# A minibinder for NinB, mutation by mutation

The target is the NinB protein: MTEVSVLEAKWMQDGAGDWLCLRVPTALSAMDVVDELQPGKEYRAQIKRKGRSLDANAYCWVLMDKLAAHYGATKEGIYQEEIRQIAGVSDIVCVQEKAADELMRRWSGRGLGWMAEKAPSKLQGCANVTLWYGSSTYDTEQMARLIDRVVEDCREAGIETMTPQQLAALKSQWGEAQPIG

The starting design is a 92-residue minibinder: FDFDFFFFDFFDDDDDSPEEYKRKKKDFKALIFMHVLEDIIEDAAERLREGDPDNEELRILFYAAKSLYRQTKSKIPPSMIEYYEEFKEAVR

The two are predicted to dock like this:
Amino acid sequence: MTEVSVLEAKWMQDGAGDWLCLRVPTALSAMDVVDELQPGKEYRAQIKRKGRSLDANAYCWVLMDKLAAHYGATKEGIYQEEIRQIAGVSDIVCVQEKAADELMRRWSGRGLGWMAEKAPSKLQGCANVTLWYGSSTYDTEQMARLIDRVVEDCREAGIETMTPQQLAALKSQWGEAQPIG
Amino acid sequence: FDFDFFFFDFFDDDDDSPEEYKRKKKDFKALIFMHVLEDIIEDAAERLREGDPDNEELRILFYAAKSLYRQTKSKIPPSMIEYYEEFKEAVR
Repeated sequence: MTEVSVLEAKWMQDGAGDWLCLRVPTALSAMDVVDELQPGKEYRAQIKRKGRSLDANAYCWVLMDKLAAHYGATKEGIYQEEIRQIAGVSDIVCVQEKAADELMRRWSGRGLGWMAEKAPSKLQGCANVTLWYGSSTYDTEQMARLIDRVVEDCREAGIETMTPQQLAALKSQWGEAQPIG
Repeated sequence: FDFDFFFFDFFDDDDDSPEEYKRKKKDFKALIFMHVLEDIIEDAAERLREGDPDNEELRILFYAAKSLYRQTKSKIPPSMIEYYEEFKEAVR
């Protein structure tokens, strides 16, 4: 199955008949689809609503890589610090100390942004565990806050970033659900 | 479990009032936590039954996760629980 992003569509007619024209992001993606289609063969095309945009996630990783280079750190460490600062995307739970380390291990095993930290509890035999959620669970507002933090850090470091208009468009795509066709 | 797909499916109602949307955001976070706890409970139970039944840390984790699961579930409307269970079955 060949898949390509669709930005917009139009209908046109010529001597051969009716055409559904789909605008795609790059010429290469268009050529790849056309090259897979053989003349004289029948095909079925399906258009589905696009999920969350990976462009916002990819942009954040580009910026975090530049921040890491600037500060002599790792992009993974930069990402984790940004995640720690996002309000409302963590929980604190009280568990027995004997279970805390295994809970933390299993939580953090879900991915890089799934962080856990243990702190002493006032309850004897217990620990307070702070659990951060990975950015794959972020809603539009949370993702916008992550992007804003990363962009601000870049600007403070003198690293070039997208214009405010470009950023607004990027942020709106994270939670967008739009019908196609 | 695809959190991106669950997010889009869960928030697919454009007619929600601001207060309904705020409630759905709270329930969504709780459902994610519930899902993670389910994974922990199932894995711990399996390891205790099939591999290391005398592991005290796994037993404590199992009961702690079950307690947290019950607490979290009790705060979510039953209709949202039904929706979550139906979604899990549909994507299984």

The site on NinB centres on a hydrophobic patch formed by strand residues V93, V95 and L131, helix residues L103 and W107, and loop residues W114 and Y133. Around it lie charged side chains, including basic K98, R106 and R110 and acidic D91, E102, D139 and E141. The binder meets this surface with two helices and an N-terminal loop.

All structures and binding outcomes here are computed predictions, not measurements. Each mutant is built on and compared with the parent, meaning the best design so far. Mutations always refer to binder residues.

## 1. A44V

A44, on the binder's first helix, makes no consistent contact with NinB. With valine here, the design is expected to be a much stronger binder.

V44 rests against the target's R106, and the binder shifts, bringing its F8 against NinB's R49 and Q178 and its Y21 against NinB's I180. The larger side chain probably reaches the hydrocarbon portion of R106, which alanine is too short to touch. This mutant becomes the parent.

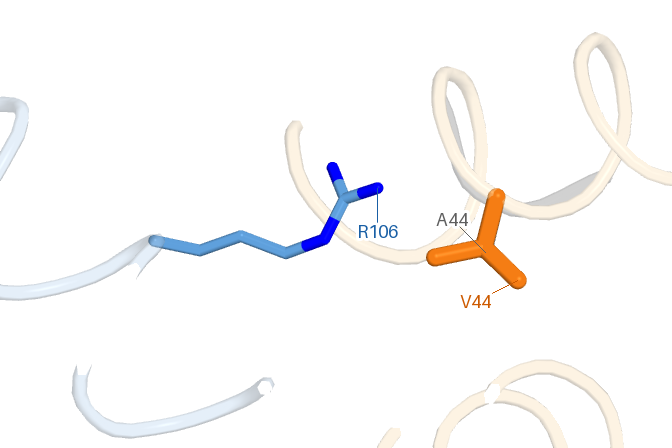
A44V is shown beside target R106, with the old side chain gray, the new one orange and target residues blue. Each close-up shows one of several predicted models, with close polar atoms joined by dashes; the discussion ignores those that don't recur across predictions.

## 2. F33R

F33, on the first helix, lies against NinB's V93, W107, L131 and Y133. Arginine is predicted to diminish binding sharply.

R33 forms a salt bridge with the target's D91, but the hydrophobic contacts disappear and the binder moves. An ion pair at the edge of the patch appears to be a poor exchange for a ring covering its centre.

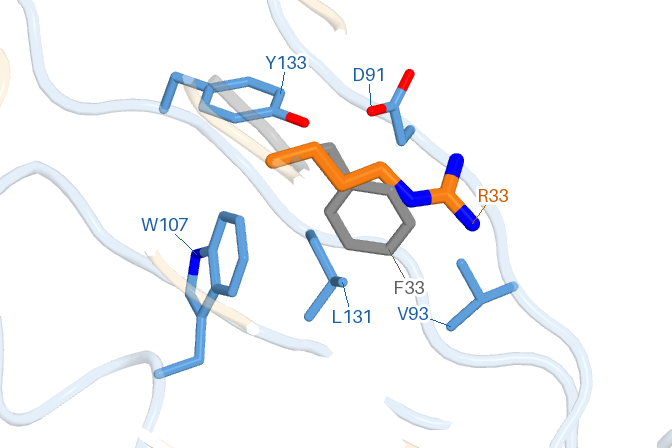
F33R is shown among target residues D91, V93, W107, L131 and Y133.

## 3. D4F

In the N-terminal loop, D4 leans on the target's R52 and forms a salt bridge with it. With phenylalanine, predicted binding is essentially unchanged, and the parent is kept.

F4 contacts NinB's G51 and R52, while the binder's F8 and D12 leave target R49 and its Y21 leaves target I180. The new packing may offset these losses, or these outlying contacts may simply contribute little.

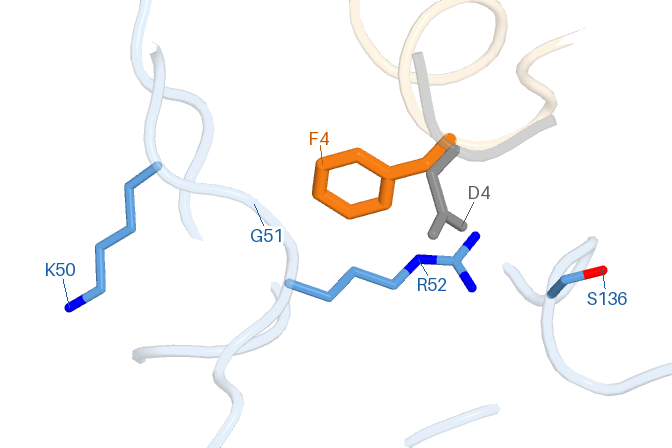
D4F is shown with target residues K50, G51, R52 and S136.

## 4. L61K

L61, on the second helix, nestles against NinB's A99, E102 and L103. The lysine mutant is expected to be a far weaker binder.

No reliable bound arrangement emerges, so its contacts cannot be read. Lysine could in principle pair with the target's E102, but the likely cost of burying its charge against alanine and leucine is greater.

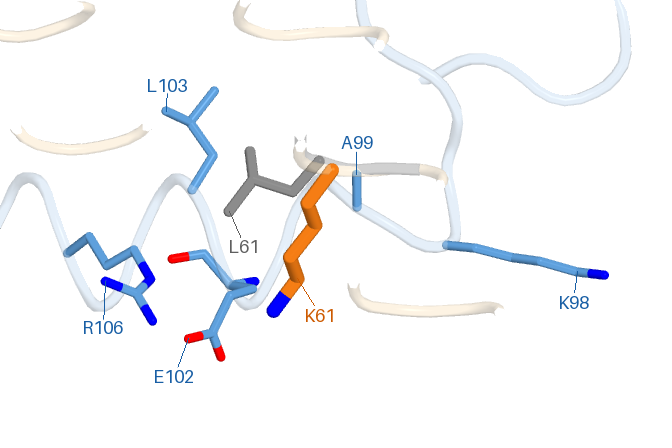
L61K is laid onto the parent's pose near target K98, A99, E102, L103 and R106.

## 5. F3E+I40Q

The loop residue F3 touches NinB's T137, and I40 on the first helix lies along NinB's R106. Together, the mutations are expected to reduce affinity greatly.

The binder can no longer be placed with confidence. Both changes turn a hydrophobic contact residue polar, which plausibly weakens packing, but their separate effects are unknown.

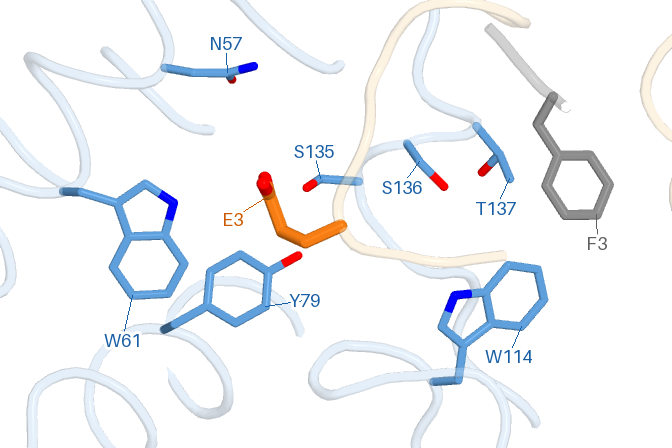
F3E is overlaid on the parent's pose, with target residues including W114, S136 and T137.

## 6. H35E

H35, on the first helix, only grazes the target's R110. Predicted binding is much reduced with glutamate in its place.

E35 does form a salt bridge with that arginine, but the binder shifts and gives up contacts with NinB's R49, Q178 and I180. An acid may be poorly tolerated here, though the contacts do not show why. A new salt bridge need not improve the interface as a whole.

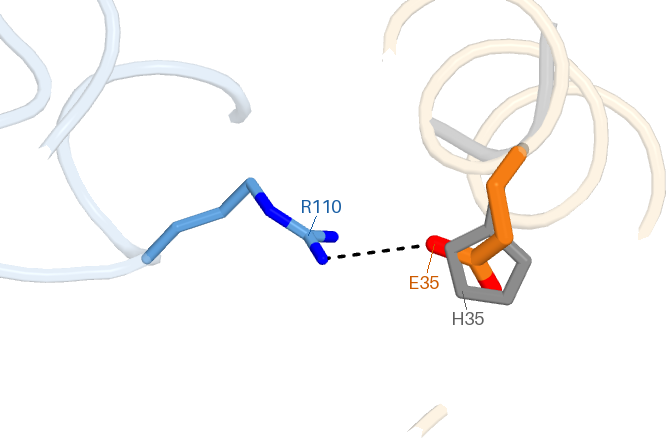
H35E is shown next to target R110.

## 7. V36L

V36, on the first helix, fits against NinB's W107, R110 and W114. Changing it to leucine is predicted to diminish binding severely.

The mutant has no dependable pose. Leucine is also hydrophobic, so shape is the likely problem: the space beside the tryptophans may accept a compact valine but not a longer side chain.

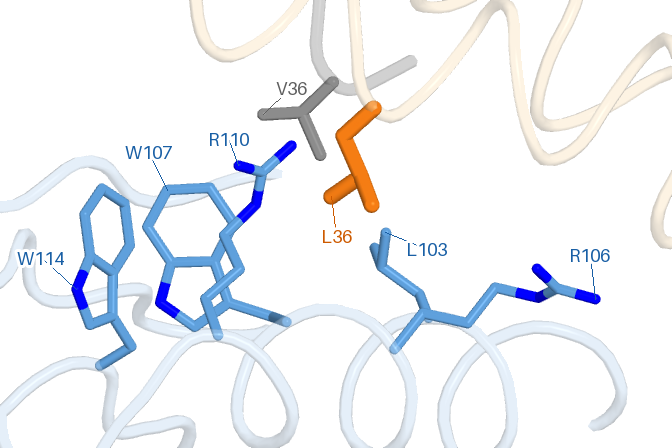
V36L is shown with target L103, R106, W107, R110 and W114.

## 8. F33I

Isoleucine replaces the F33 ring that contacts NinB's V93, W107, L131 and Y133. The result is expected to be a much weaker binder.

Its position on the target is uncertain. Taken with F33R, this suggests that hydrophobic character alone is insufficient and that the patch needs the breadth of a flat ring.

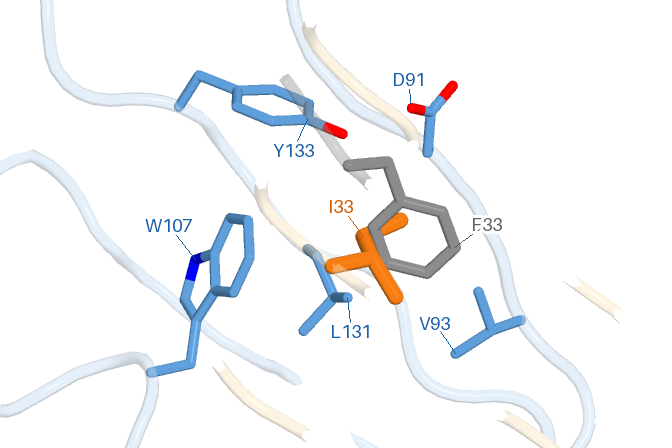
F33I is shown against target D91, V93, W107, L131 and Y133.

## 9. F33Y+V36L

F33 covers the central patch, and V36, a helical turn away, shares its contact with NinB's W107. With both mutated, predicted binding is greatly reduced.

No trustworthy pose is found. V36L alone is enough to produce such an outcome, so this mutant cannot tell us whether tyrosine's added hydroxyl is tolerated.

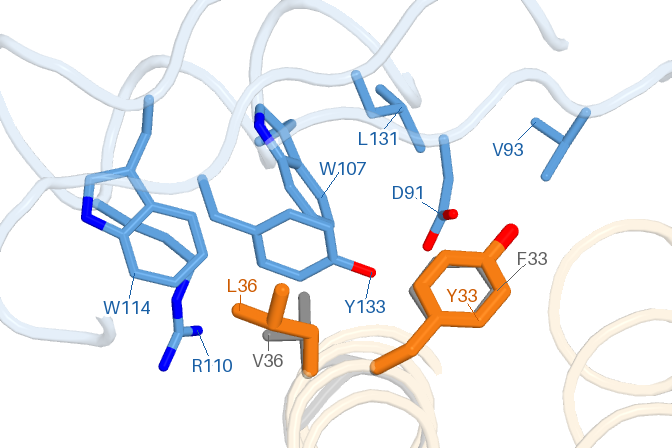
F33Y+V36L is laid onto the parent's pose among target residues including V93, W107, W114 and Y133.

## 10. L61H+L68W

On the second helix, L61 meets NinB's A99, E102 and L103, while L68 meets NinB's V93. The double mutation is expected to reduce affinity steeply.

The bound arrangement is unresolved. Histidine, like lysine, may be too polar for position 61, and tryptophan may crowd the target's strand, but neither effect is isolated.

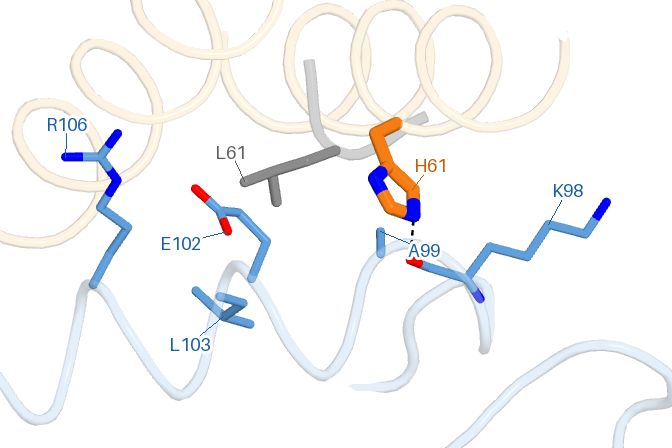
L61H is shown near target K98, A99, E102, L103 and R106.

## 11. H35D

Aspartate replaces H35, which brushes the target's R110. This mutant is expected to be a far weaker binder than the parent.

D35 also barely reaches the arginine, and the binder's E56 stops packing against target K98. These small changes do not explain so large an effect, although both acids tried at position 35 fare badly.

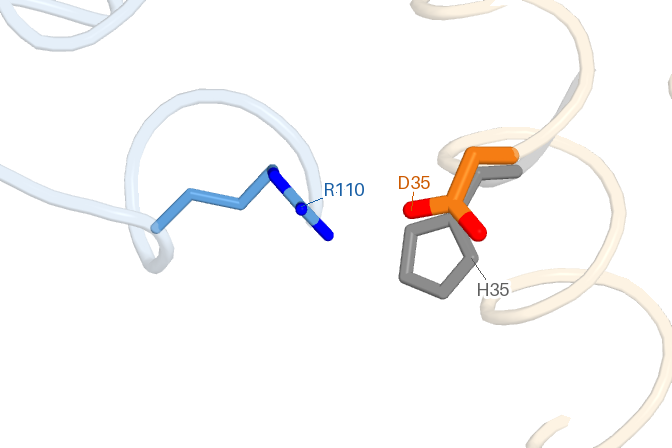
H35D is shown beside target R110.

## 12. E57L

E57, on the second helix, sits against NinB's E102, placing negative charges close together. With leucine, predicted binding is strongly reduced.

L57 only skims the target's K98, and contacts with NinB's R49 and I180 are lost. D4F loses those too without a clear penalty, so the cause remains uncertain. Removing an apparent repulsion does not guarantee a gain.

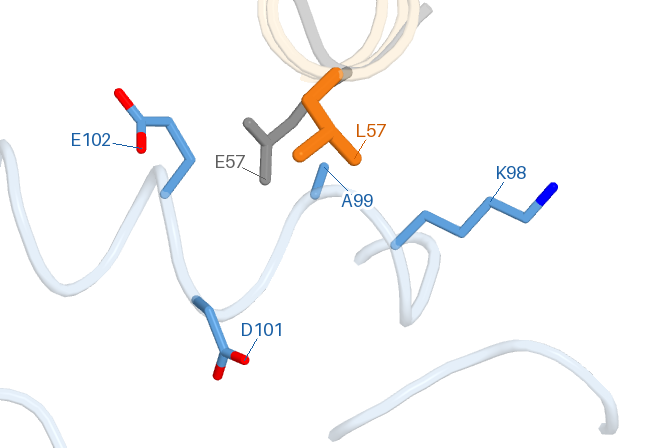
E57L is shown with target K98, A99, D101 and E102.

## 13. R47E+I60A

R47, on the first helix, lies near NinB's similarly charged R105 and R106. I60, on the second, contacts NinB's Q96, K98 and A99. The pair of mutations is predicted to boost binding.

E47 forms a salt bridge with target R106, while the binder's D43 loses its own. A60 still touches target K98 and A99, and the binder's A64 now meets target V95. Turning repulsion into attraction may help, as may a smaller side chain that lets the second helix settle, but neither can take the credit alone. Both mutations pass into the new parent.

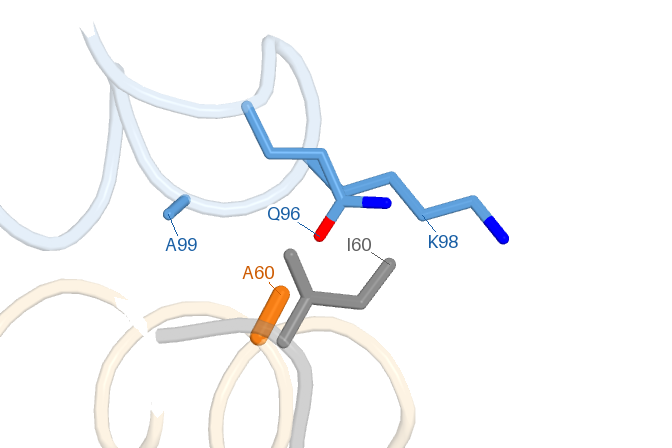
I60A is shown with target Q96, K98 and A99.

## 14. F7R

In the parent's N-terminal loop, F7 rests on NinB's R52 and D139. Arginine here is expected to enhance affinity.

R7 itself makes only glancing contact with target Y138. Around it, the binder's F3 gains contact with target S136, and its F8 and D9 with target D139, while the salt bridge from binder D4 to target R52 is lost. The benefit may therefore come indirectly, through a rearranged loop. F7R is carried forward into the parent.

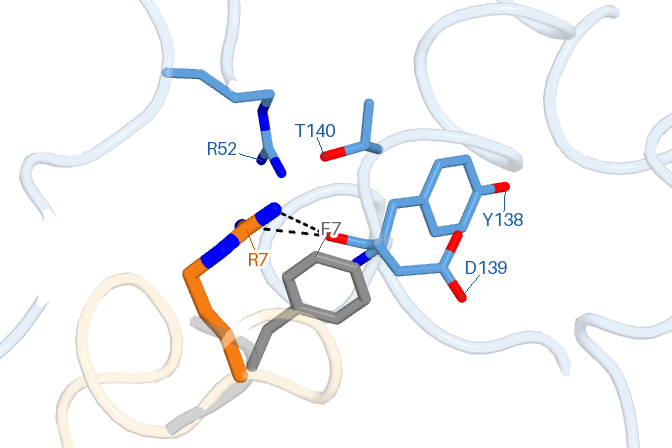
F7R is shown with the previous binder laid onto the new pose, near target R52, Y138, D139 and T140.

## 15. F10M

F10, in the same loop, has no lasting contact with NinB. Methionine is predicted to diminish binding.

M10 makes no steady contact either. The binder's R7 engages target T137, Y138 and D139, but its F3, F8 and D9 lose the contacts gained with F7R. Position 10 may influence the interface by shaping the loop.

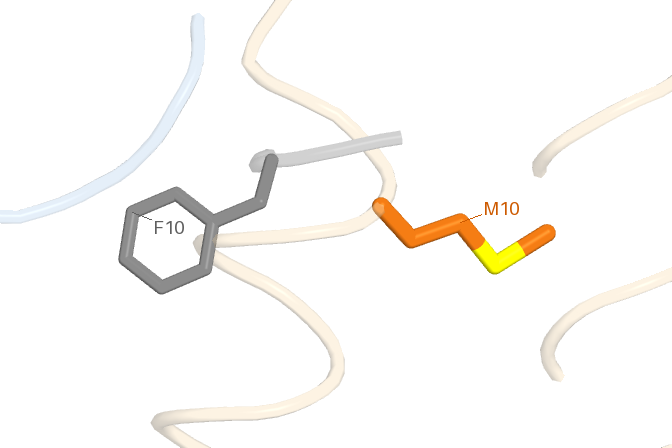
F10M is shown with the parent laid onto the new pose and no target residue close enough to draw.

## 16. K25N

K25, on the first helix, forms salt bridges with NinB's D139 and E141, although it also lies near NinB's R145. The asparagine mutant is expected to be a weaker binder.

N25 scarcely reaches target D139, and the binder's loop rearranges much as in F10M. A short, neutral side chain probably cannot replace lysine's reach and charge at this acidic spot.

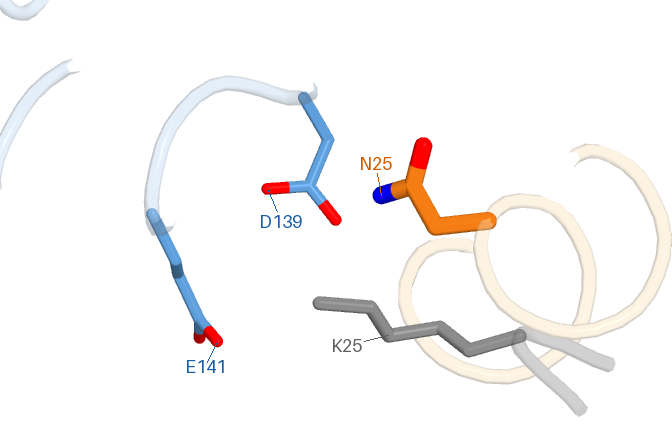
K25N is shown facing target D139 and E141.

## 17. E57D

E57 still sits near the like charge of NinB's E102, and aspartate shortens the side chain while keeping it acidic. Predicted binding is reduced.

D57 just brushes target K98. The binder shifts, gaining contacts with NinB's R49, R106 and S136 but losing loop packing on target D139 and a hydrogen bond to the backbone of target T140. Since leucine also does worse, glutamate's combination of length and charge may help position the helix, though the contacts do not establish this.

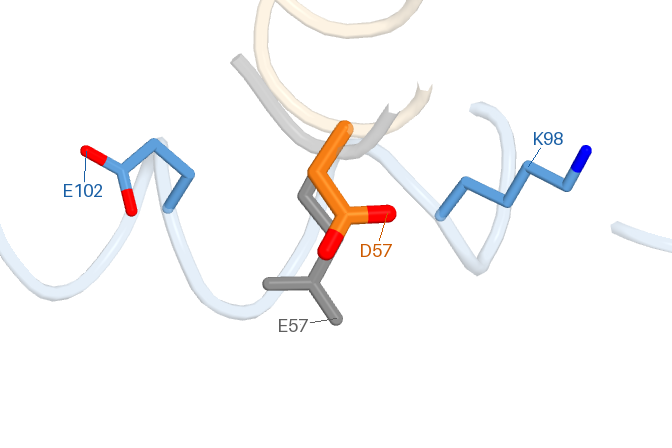
E57D is shown with target K98 and E102.

## The resulting design

The best design is mutant 14, which carries F7R+A44V+R47E+I60A and is expected to be a much stronger binder than the starting design.

Its sequence is: FDFDFFRFDFFDDDDDSPEEYKRKKKDFKALIFMHVLEDIIEDVAEELREGDPDNEELRALFYAAKSLYRQTKSKIPPSMIEYYEEFKEAVR

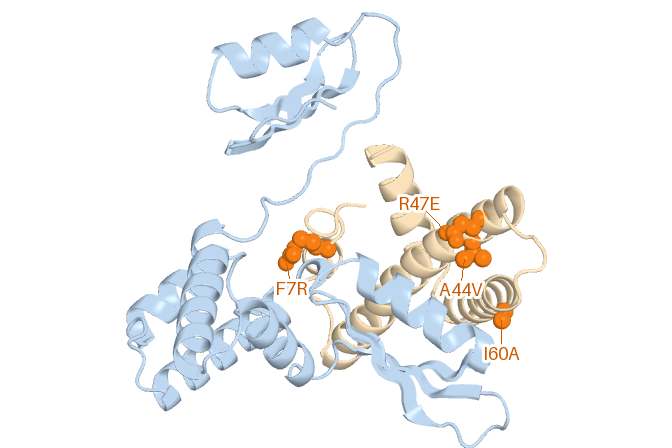
The final complex shows NinB in pale blue and the binder in pale orange, with side chains that differ from the start as orange spheres.

## What NinB wants from a binder

The predictions favor a closely fitted hydrophobic centre. On the binder, that means phenylalanine at 33 over NinB's V93, W107, L131 and Y133, a compact valine at 36 beside the target's tryptophans, and leucine at 61 against target E102 and L103. Valine at 44 joins the binder's I40 along target R106 and gives the one large predicted gain. The binder's A60, A64 and L68 extend the packing, though their individual contributions are untested.

Around this centre, the favored design mostly pairs opposite charges. Binder K25 meets target D139 and E141, and binder K29 meets target D91, while the binder's D39, E47 and E56 meet NinB's R110, R106 and K98, respectively. The predictions also prefer R7, F10, H35 and E57 in the binder, even though their direct contacts offer little explanation.

They argue against charge in the hydrophobic centre, losing the ring at 33, lengthening the side chain at 36, placing an acid at 35, and giving up the lysine at 25. A new salt bridge is unlikely to repay the loss of well-fitted packing.